# Shaping a minibinder against a PqqD family chaperone

The target, a PqqD family peptide modification chaperone from Paenibacillus macerans: MSNICKKIKSPCHKVQDDLYLVLSPVGNMVALNESLYFIWDNCNGRKSSHDMAVKLYDLCTNKHEININQMESDIDDAIVSLLEDQLIVRV

The starting binder, 89 residues long: SKREILALVLKLLVALENKDYEAVIEVVEEFIKLLEEQGLVDEELEKSYARLKAIEEADPDLSNEENKEEIEKAANDFLIGIAELENKQ

The two are predicted to dock like this:
């Protein structure tokens, strides 16, 4: 199953550390943490979960403590959540 | 109504993105009036509004950079309060 997704343009504002509020197309205020915001913002219709996992992995300072396959799985779970909140669509 | 609340949320988000601090205070004031009409204002929303009004009184031109940061903090707290109100089920 391909998890190539594209974010829906939505008003978004960081209201505190580790908290973004996004106004979904259906009018719901959705709270995203920094990780979910990163994933949502990187859904450009061309990046796979693996591509995003590699990008996140490169940003981490504790790489030896991180399993990239687990990051990819966590990103897949995040994509499910973002689809349910109607913040992204599958391409 | 839900549509009126949504319209004000959009206005506030746009004002914050544009760094239009006069508009931020104006939108929060409209929001408070709407919520007062519906009996929905709570203590936290009133506190955020009071913070904004205190800043406006101290710096009517909204020219001080530290005050602009405090406006953003108070508006962020207001938005959190609105999100909690909308999600209380």

The site was mostly strand, including target residues H13, V15, Q16, L21, L23 and M29, with P11 in a loop. From binder helix 1, L6, V9 and L10 gathered around target L23, while L13 and L16 lay against target H13. From helix 4, N76, L79 and I80 met target V15, and A83 rested on target L21 and M29.

All structures and outcomes were computed rather than measured, with each effect judged by comparing predicted interfaces. Each round mutated the running best and was compared with it, and mutations are always numbered on the binder.

## Around target H13 and V15

Round 1 tested N76K, and the prediction called binding sharply down. Binder N76 had hydrogen-bonded to target H13 and to the backbone of target V15, whereas the lysine variant could not be placed reliably. An asparagine amide both donates and accepts hydrogen bonds at short reach. Lysine is longer and only donates, so it probably could not reproduce that arrangement.

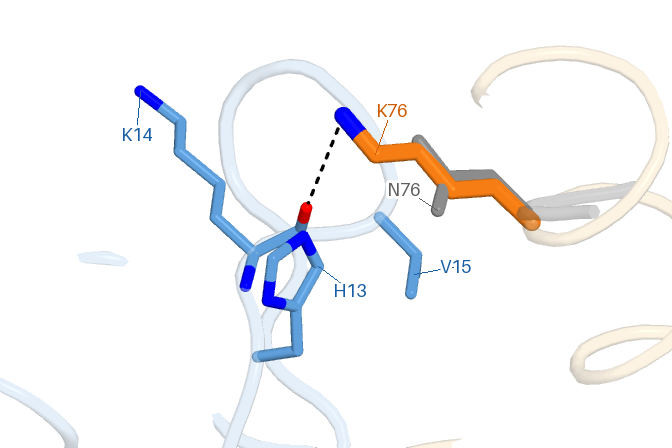
N76K beside target H13, K14 and V15, with the old side chain gray, the new one orange and target residues blue. Dashes in these pictures mark polar contacts in a single prediction; the text follows the consensus of the predictions, so the two can differ.

In round 2, L16E/L79W rendered the binder far less potent in predicted binding. The leucines had covered target H13 and V15 respectively, and without them no convincing complex emerged. Either a charge at 16 or a bulky indole at 79 could have disturbed a close fit, and the pairing left the cause open.

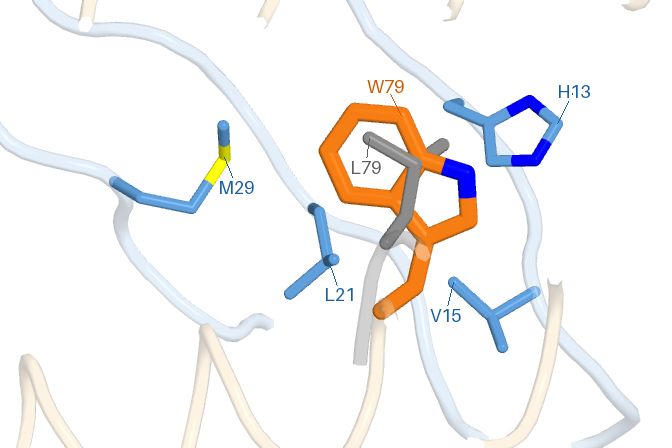
L79W with target H13, V15, L21 and M29.

Round 3's L6H/L79K was a large loss for predicted binding. Binder L6 had touched target L23, and binder L79 had touched target V15, but the variant's position on the target was uncertain. Both mutations put polar groups beside hydrocarbon, and burying a lysine's charge would be especially costly, though neither was tested alone.

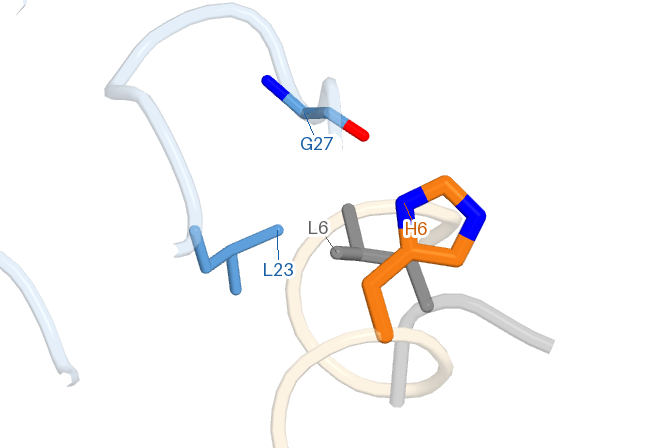
L6H with target L23 and G27.

In round 4, modelling placed L13R/L16S far below the running best. Both leucines had leaned on target H13, and their replacements gave no dependable binding geometry. A histidine ring has flat faces that aliphatic side chains can cover, a job for which charged arginine and small serine seemed poorly suited. The starting design remained the running best.

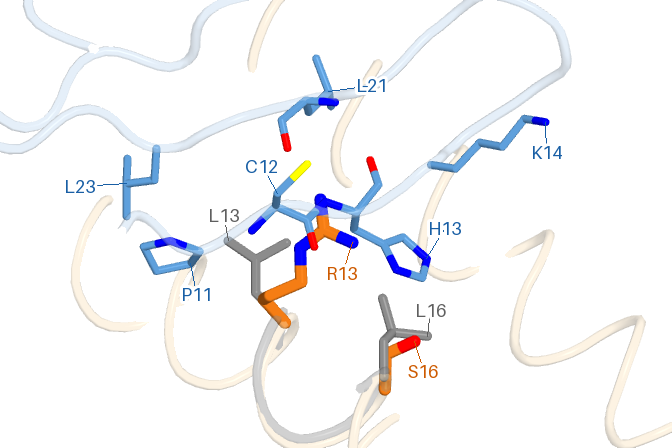
L13R/L16S laid onto the earlier design's pose, near target P11, H13, L21 and L23.

## The patch from target L21 to A31

Round 5 brought L6N/E86Y, and the predicted call was that binding went up. Binder N6 gave up the leucine's contact with target L23 and instead sat against target G27, hydrogen-bonding to its backbone. Glycine has no side chain, which leaves its backbone accessible to a small amide. Binder E86 had made no lasting contact, but Y86 lay against target M29, while binder A83 lost touch with that residue. Methionine's flexible, sulfur-containing chain is a good partner for an aromatic ring. Either mutation could have supplied the gain, and both were carried forward.

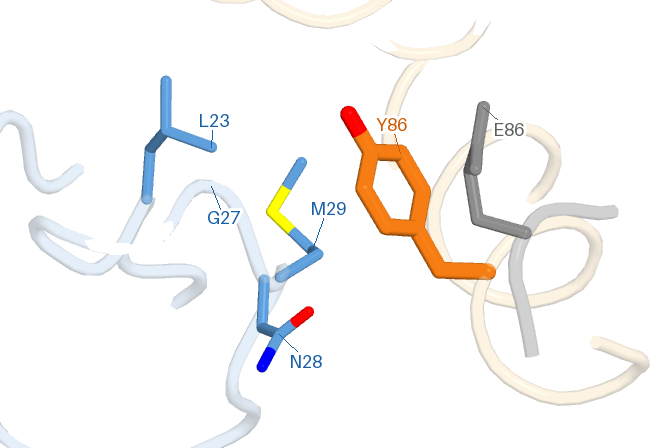
E86Y with target L23, G27, N28 and M29.

Round 6's L13K/A83S left the binder much weaker in the prediction. Binder L13 had spanned target P11 and H13, and binder A83 had touched target L21, but the variant found no trustworthy placement. Each mutation made a nonpolar contact more polar, so either might have raised the cost of shedding water on binding.

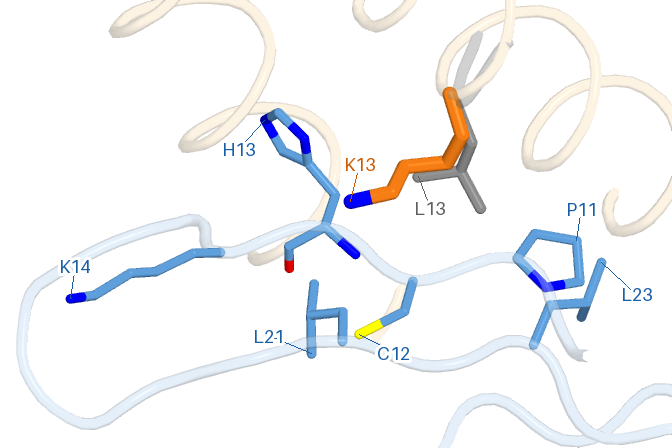
L13K laid onto the earlier design's pose, near target P11, H13, L21 and L23.

In round 7, K2R/N6A was about neutral for predicted binding and was not kept. Binder K2 had hydrogen-bonded to target N28, which R2 only grazed. Binder A6 lost the hydrogen bond to target G27 and scarcely reached G27 or L23. Meanwhile, binder Y86 gained a hydrogen bond to the G27 backbone, which may have compensated. The asparagine at 6 thus appeared dispensable in this setting.

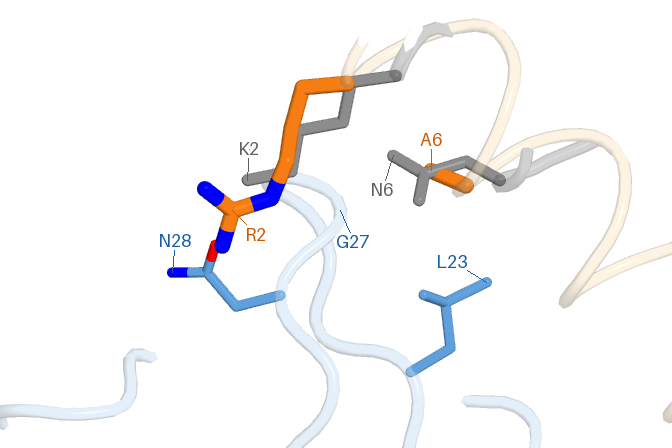
K2R/N6A with target L23, G27 and N28.

Round 8's N6Q/L79I ranked far beneath the running best in the model. With binder N6 removed from target G27 and binder L79 from target V15, no credible complex was predicted. Both mutations look conservative, but glutamine carries its amide one carbon farther out, and isoleucine branches closer to the backbone than leucine. Either change in shape could have mattered.

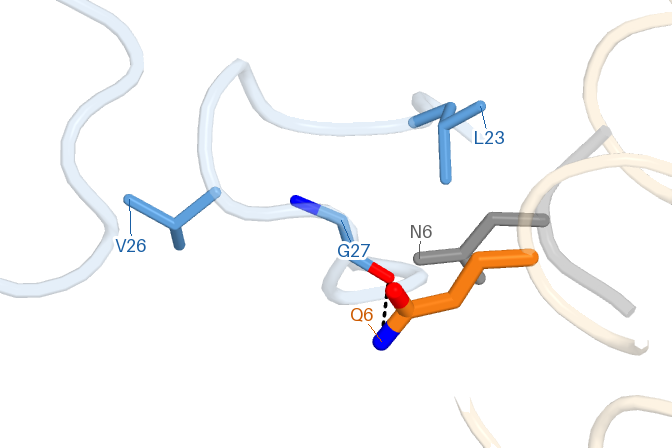
N6Q with target L23, V26 and G27.

Round 9 tested L79V alone, and the forecast was for binding to rise. Where the leucine had met target V15, the valine met both V15 and L21. Elsewhere, binder E17 gained a hydrogen bond to target H13. The smaller side chain may have let the helices settle more snugly onto the strands. Valine branches as isoleucine does, so branching alone was an unlikely explanation for round 8. L79V joined the running best.

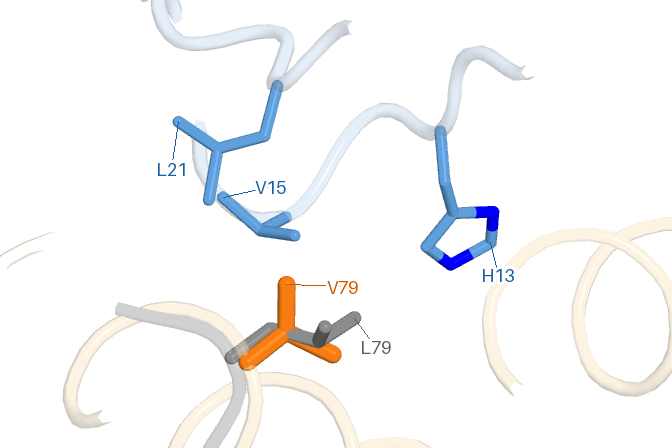
L79V with target H13, V15 and L21.

In round 10, A15S/A83Y made the binder more potent in predicted binding. Binder position 15 made no consistent target contact as either residue. Binder A83 was by then touching target L21 and M29, and Y83 kept these while extending to target A31. The ring plausibly covered nonpolar surface beyond a methyl group's reach, although binder I80 lost contact with target Q16 and binder Y86 with target M29. The contacts pointed toward A83Y without isolating it, and both mutations were kept.

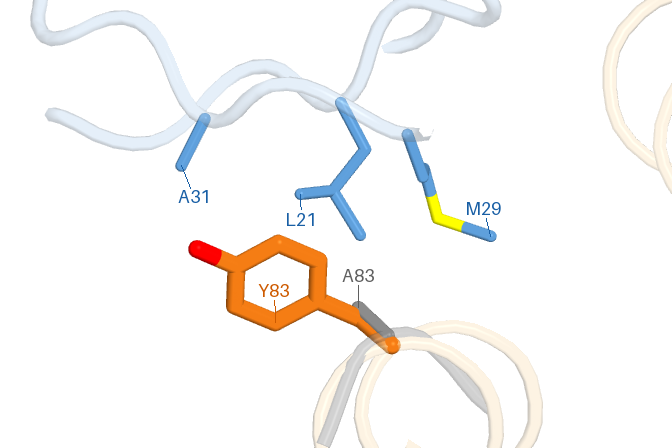
A83Y with target L21, M29 and A31.

## Helix 1 and its neighbours on the target

Round 11's E17W was a heavy loss for predicted binding. Binder E17 had hydrogen-bonded to target H13, and the tryptophan variant had no well-defined pose. A carboxylate can accept a hydrogen bond from histidine, whereas an indole is a poor acceptor and much bulkier. Lost bonding, crowding or both could have been responsible.

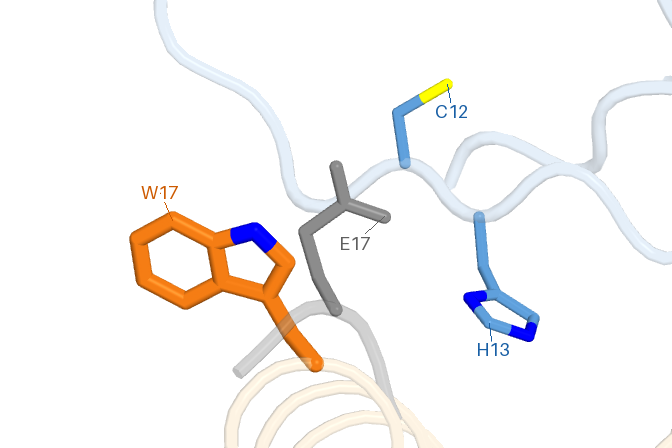
E17W with target C12 and H13.

In round 12, the computation put L16R well below the running best. Binder L16 had lain against target H13, and arginine left the complex unresolved. This mutation came alone, so it showed that position 16 was sensitive in its own right. Together with the earlier glutamate and serine variants, it suggested a need for nonpolar cover at the histidine.

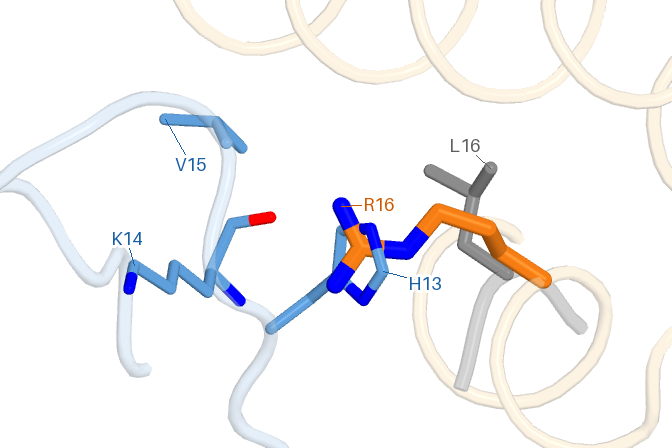
L16R laid onto the earlier design's pose, near target H13, K14 and V15.

For round 13, L13K/L16S, the prediction had binding falling steeply. Binder L13 had rested on target P11 and binder L16 on target H13, and the variant could not be positioned with any assurance. Replacing both probably stripped the hydrophobic cover from these rings, as in round 4.

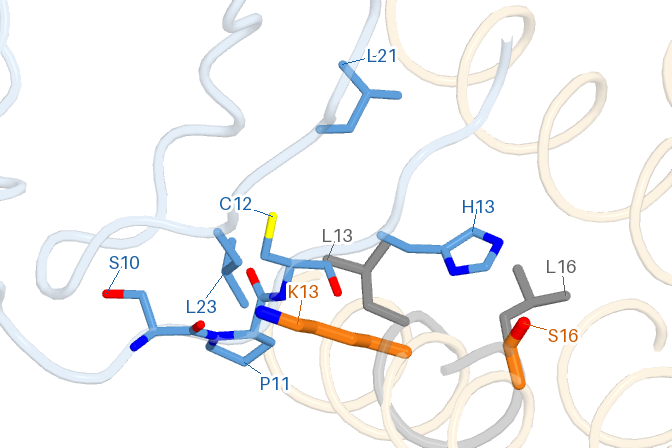
L13K/L16S laid onto the earlier design's pose, near target P11, H13, L21 and L23.

Round 14's V9A/Y83H rendered the binder neither clearly more nor less potent in the model. Binder V9 had fitted against target L23 and M29, which alanine only brushed. Binder H83 held target L21 and M29 but no longer reached A31. Binder Y86 picked up target N28 and M29, perhaps offsetting those losses. This region seemed to accept several packing arrangements, but neither mutation was retained.

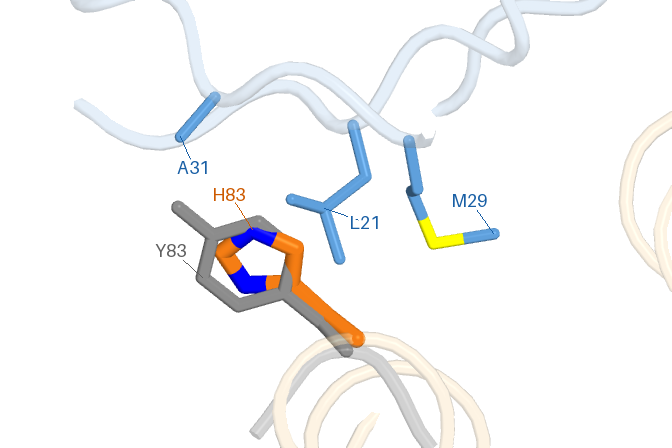
Y83H with target L21, M29 and A31.

In round 15, L13E/I82D was a major loss for expected binding. Binder L13 had contacted target P11, while binder I82 had only skimmed target M29, and the variant yielded no reliable complex. Negative charge at 13 fared no better than positive charge, although every mutation there had a partner. Aspartate at 82 might also have destabilized the binder's own helix.

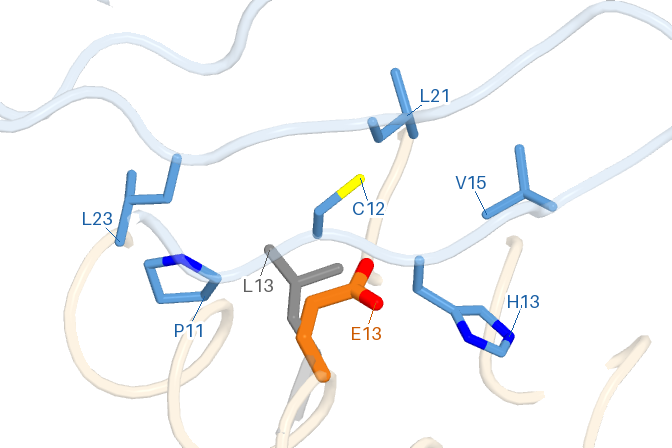
L13E laid onto the earlier design's pose, near target P11, H13, L21 and L23.

Round 16's N6Q/E17Y landed far below the running best in the prediction. Binder Q6 still touched target G27, as N6 had. Binder Y17, however, made no persistent contact, and the hydrogen bonds to target H13 from binder E17 and E72 both disappeared. Since E17W had done badly alone, position 17 was the likelier cause, though N6Q had now featured in two large losses and could not be cleared.

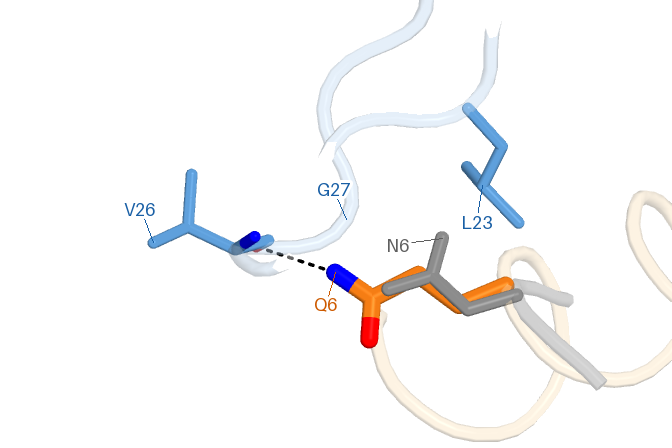
N6Q with target L23, V26 and G27.

Round 17 introduced V14D/I25T, and the computed call was that binding improved. Binder position 14 made only glancing contact with target P11 before and after, and position 25, in helix 2, had no regular target contact. Elsewhere, binder N6 regained its hydrogen bond to the target G27 backbone, and binder I80 and Y86 returned to target Q16 and M29 respectively. The mutated residues' own contacts did not explain the gain, which may have come from a subtle shift of the helices. Both were kept.

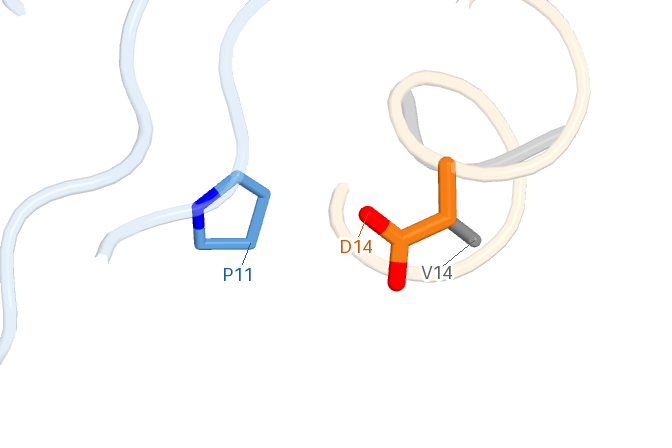
V14D with target P11.

## The whole interface

The design from round 17 was the overall best, with a confidently modelled interface and far better predicted binding than the start. It carried L6N/V14D/A15S/I25T/L79V/A83Y/E86Y.

Its sequence: SKREINALVLKLLDSLENKDYEAVTEVVEEFIKLLEEQGLVDEELEKSYARLKAIEEADPDLSNEENKEEIEKAANDFVIGIYELYNKQ

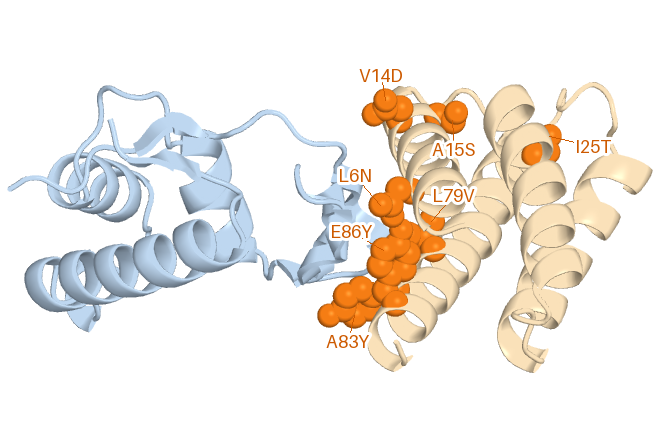
The final complex, with the target pale blue, the binder pale orange and side chains that differ from the start as orange spheres.

Around target H13, the predictions favored a mix of hydrogen bonding and nonpolar cover. Binder E17, E72 and N76 supplied the hydrogen bonds, binder L16 lay against the histidine, and binder L10 and L13 covered neighbouring target P11. Single mutations gave the firmest warnings, against lysine at 76, tryptophan at 17 and arginine at 16. Paired mutations also argued against either charge at 13.

Over target V15 and L21, the predictions favored a compact hydrophobic residue at binder position 79, with valine preferred to leucine and binder I80 alongside. Tryptophan, lysine and isoleucine at 79 appeared only in large losses, though always with a second mutation.

The surface from target L23 to A31 looked more forgiving. The favored design placed tyrosines at binder positions 83 and 86 over target M29, valine at 9 against target L23 and M29, and asparagine at 6 by the target G27 backbone. Smaller residues at 6, 9 and 83 were tolerated in the combinations tried, making this region a more promising place to vary than the close arrangement around target H13.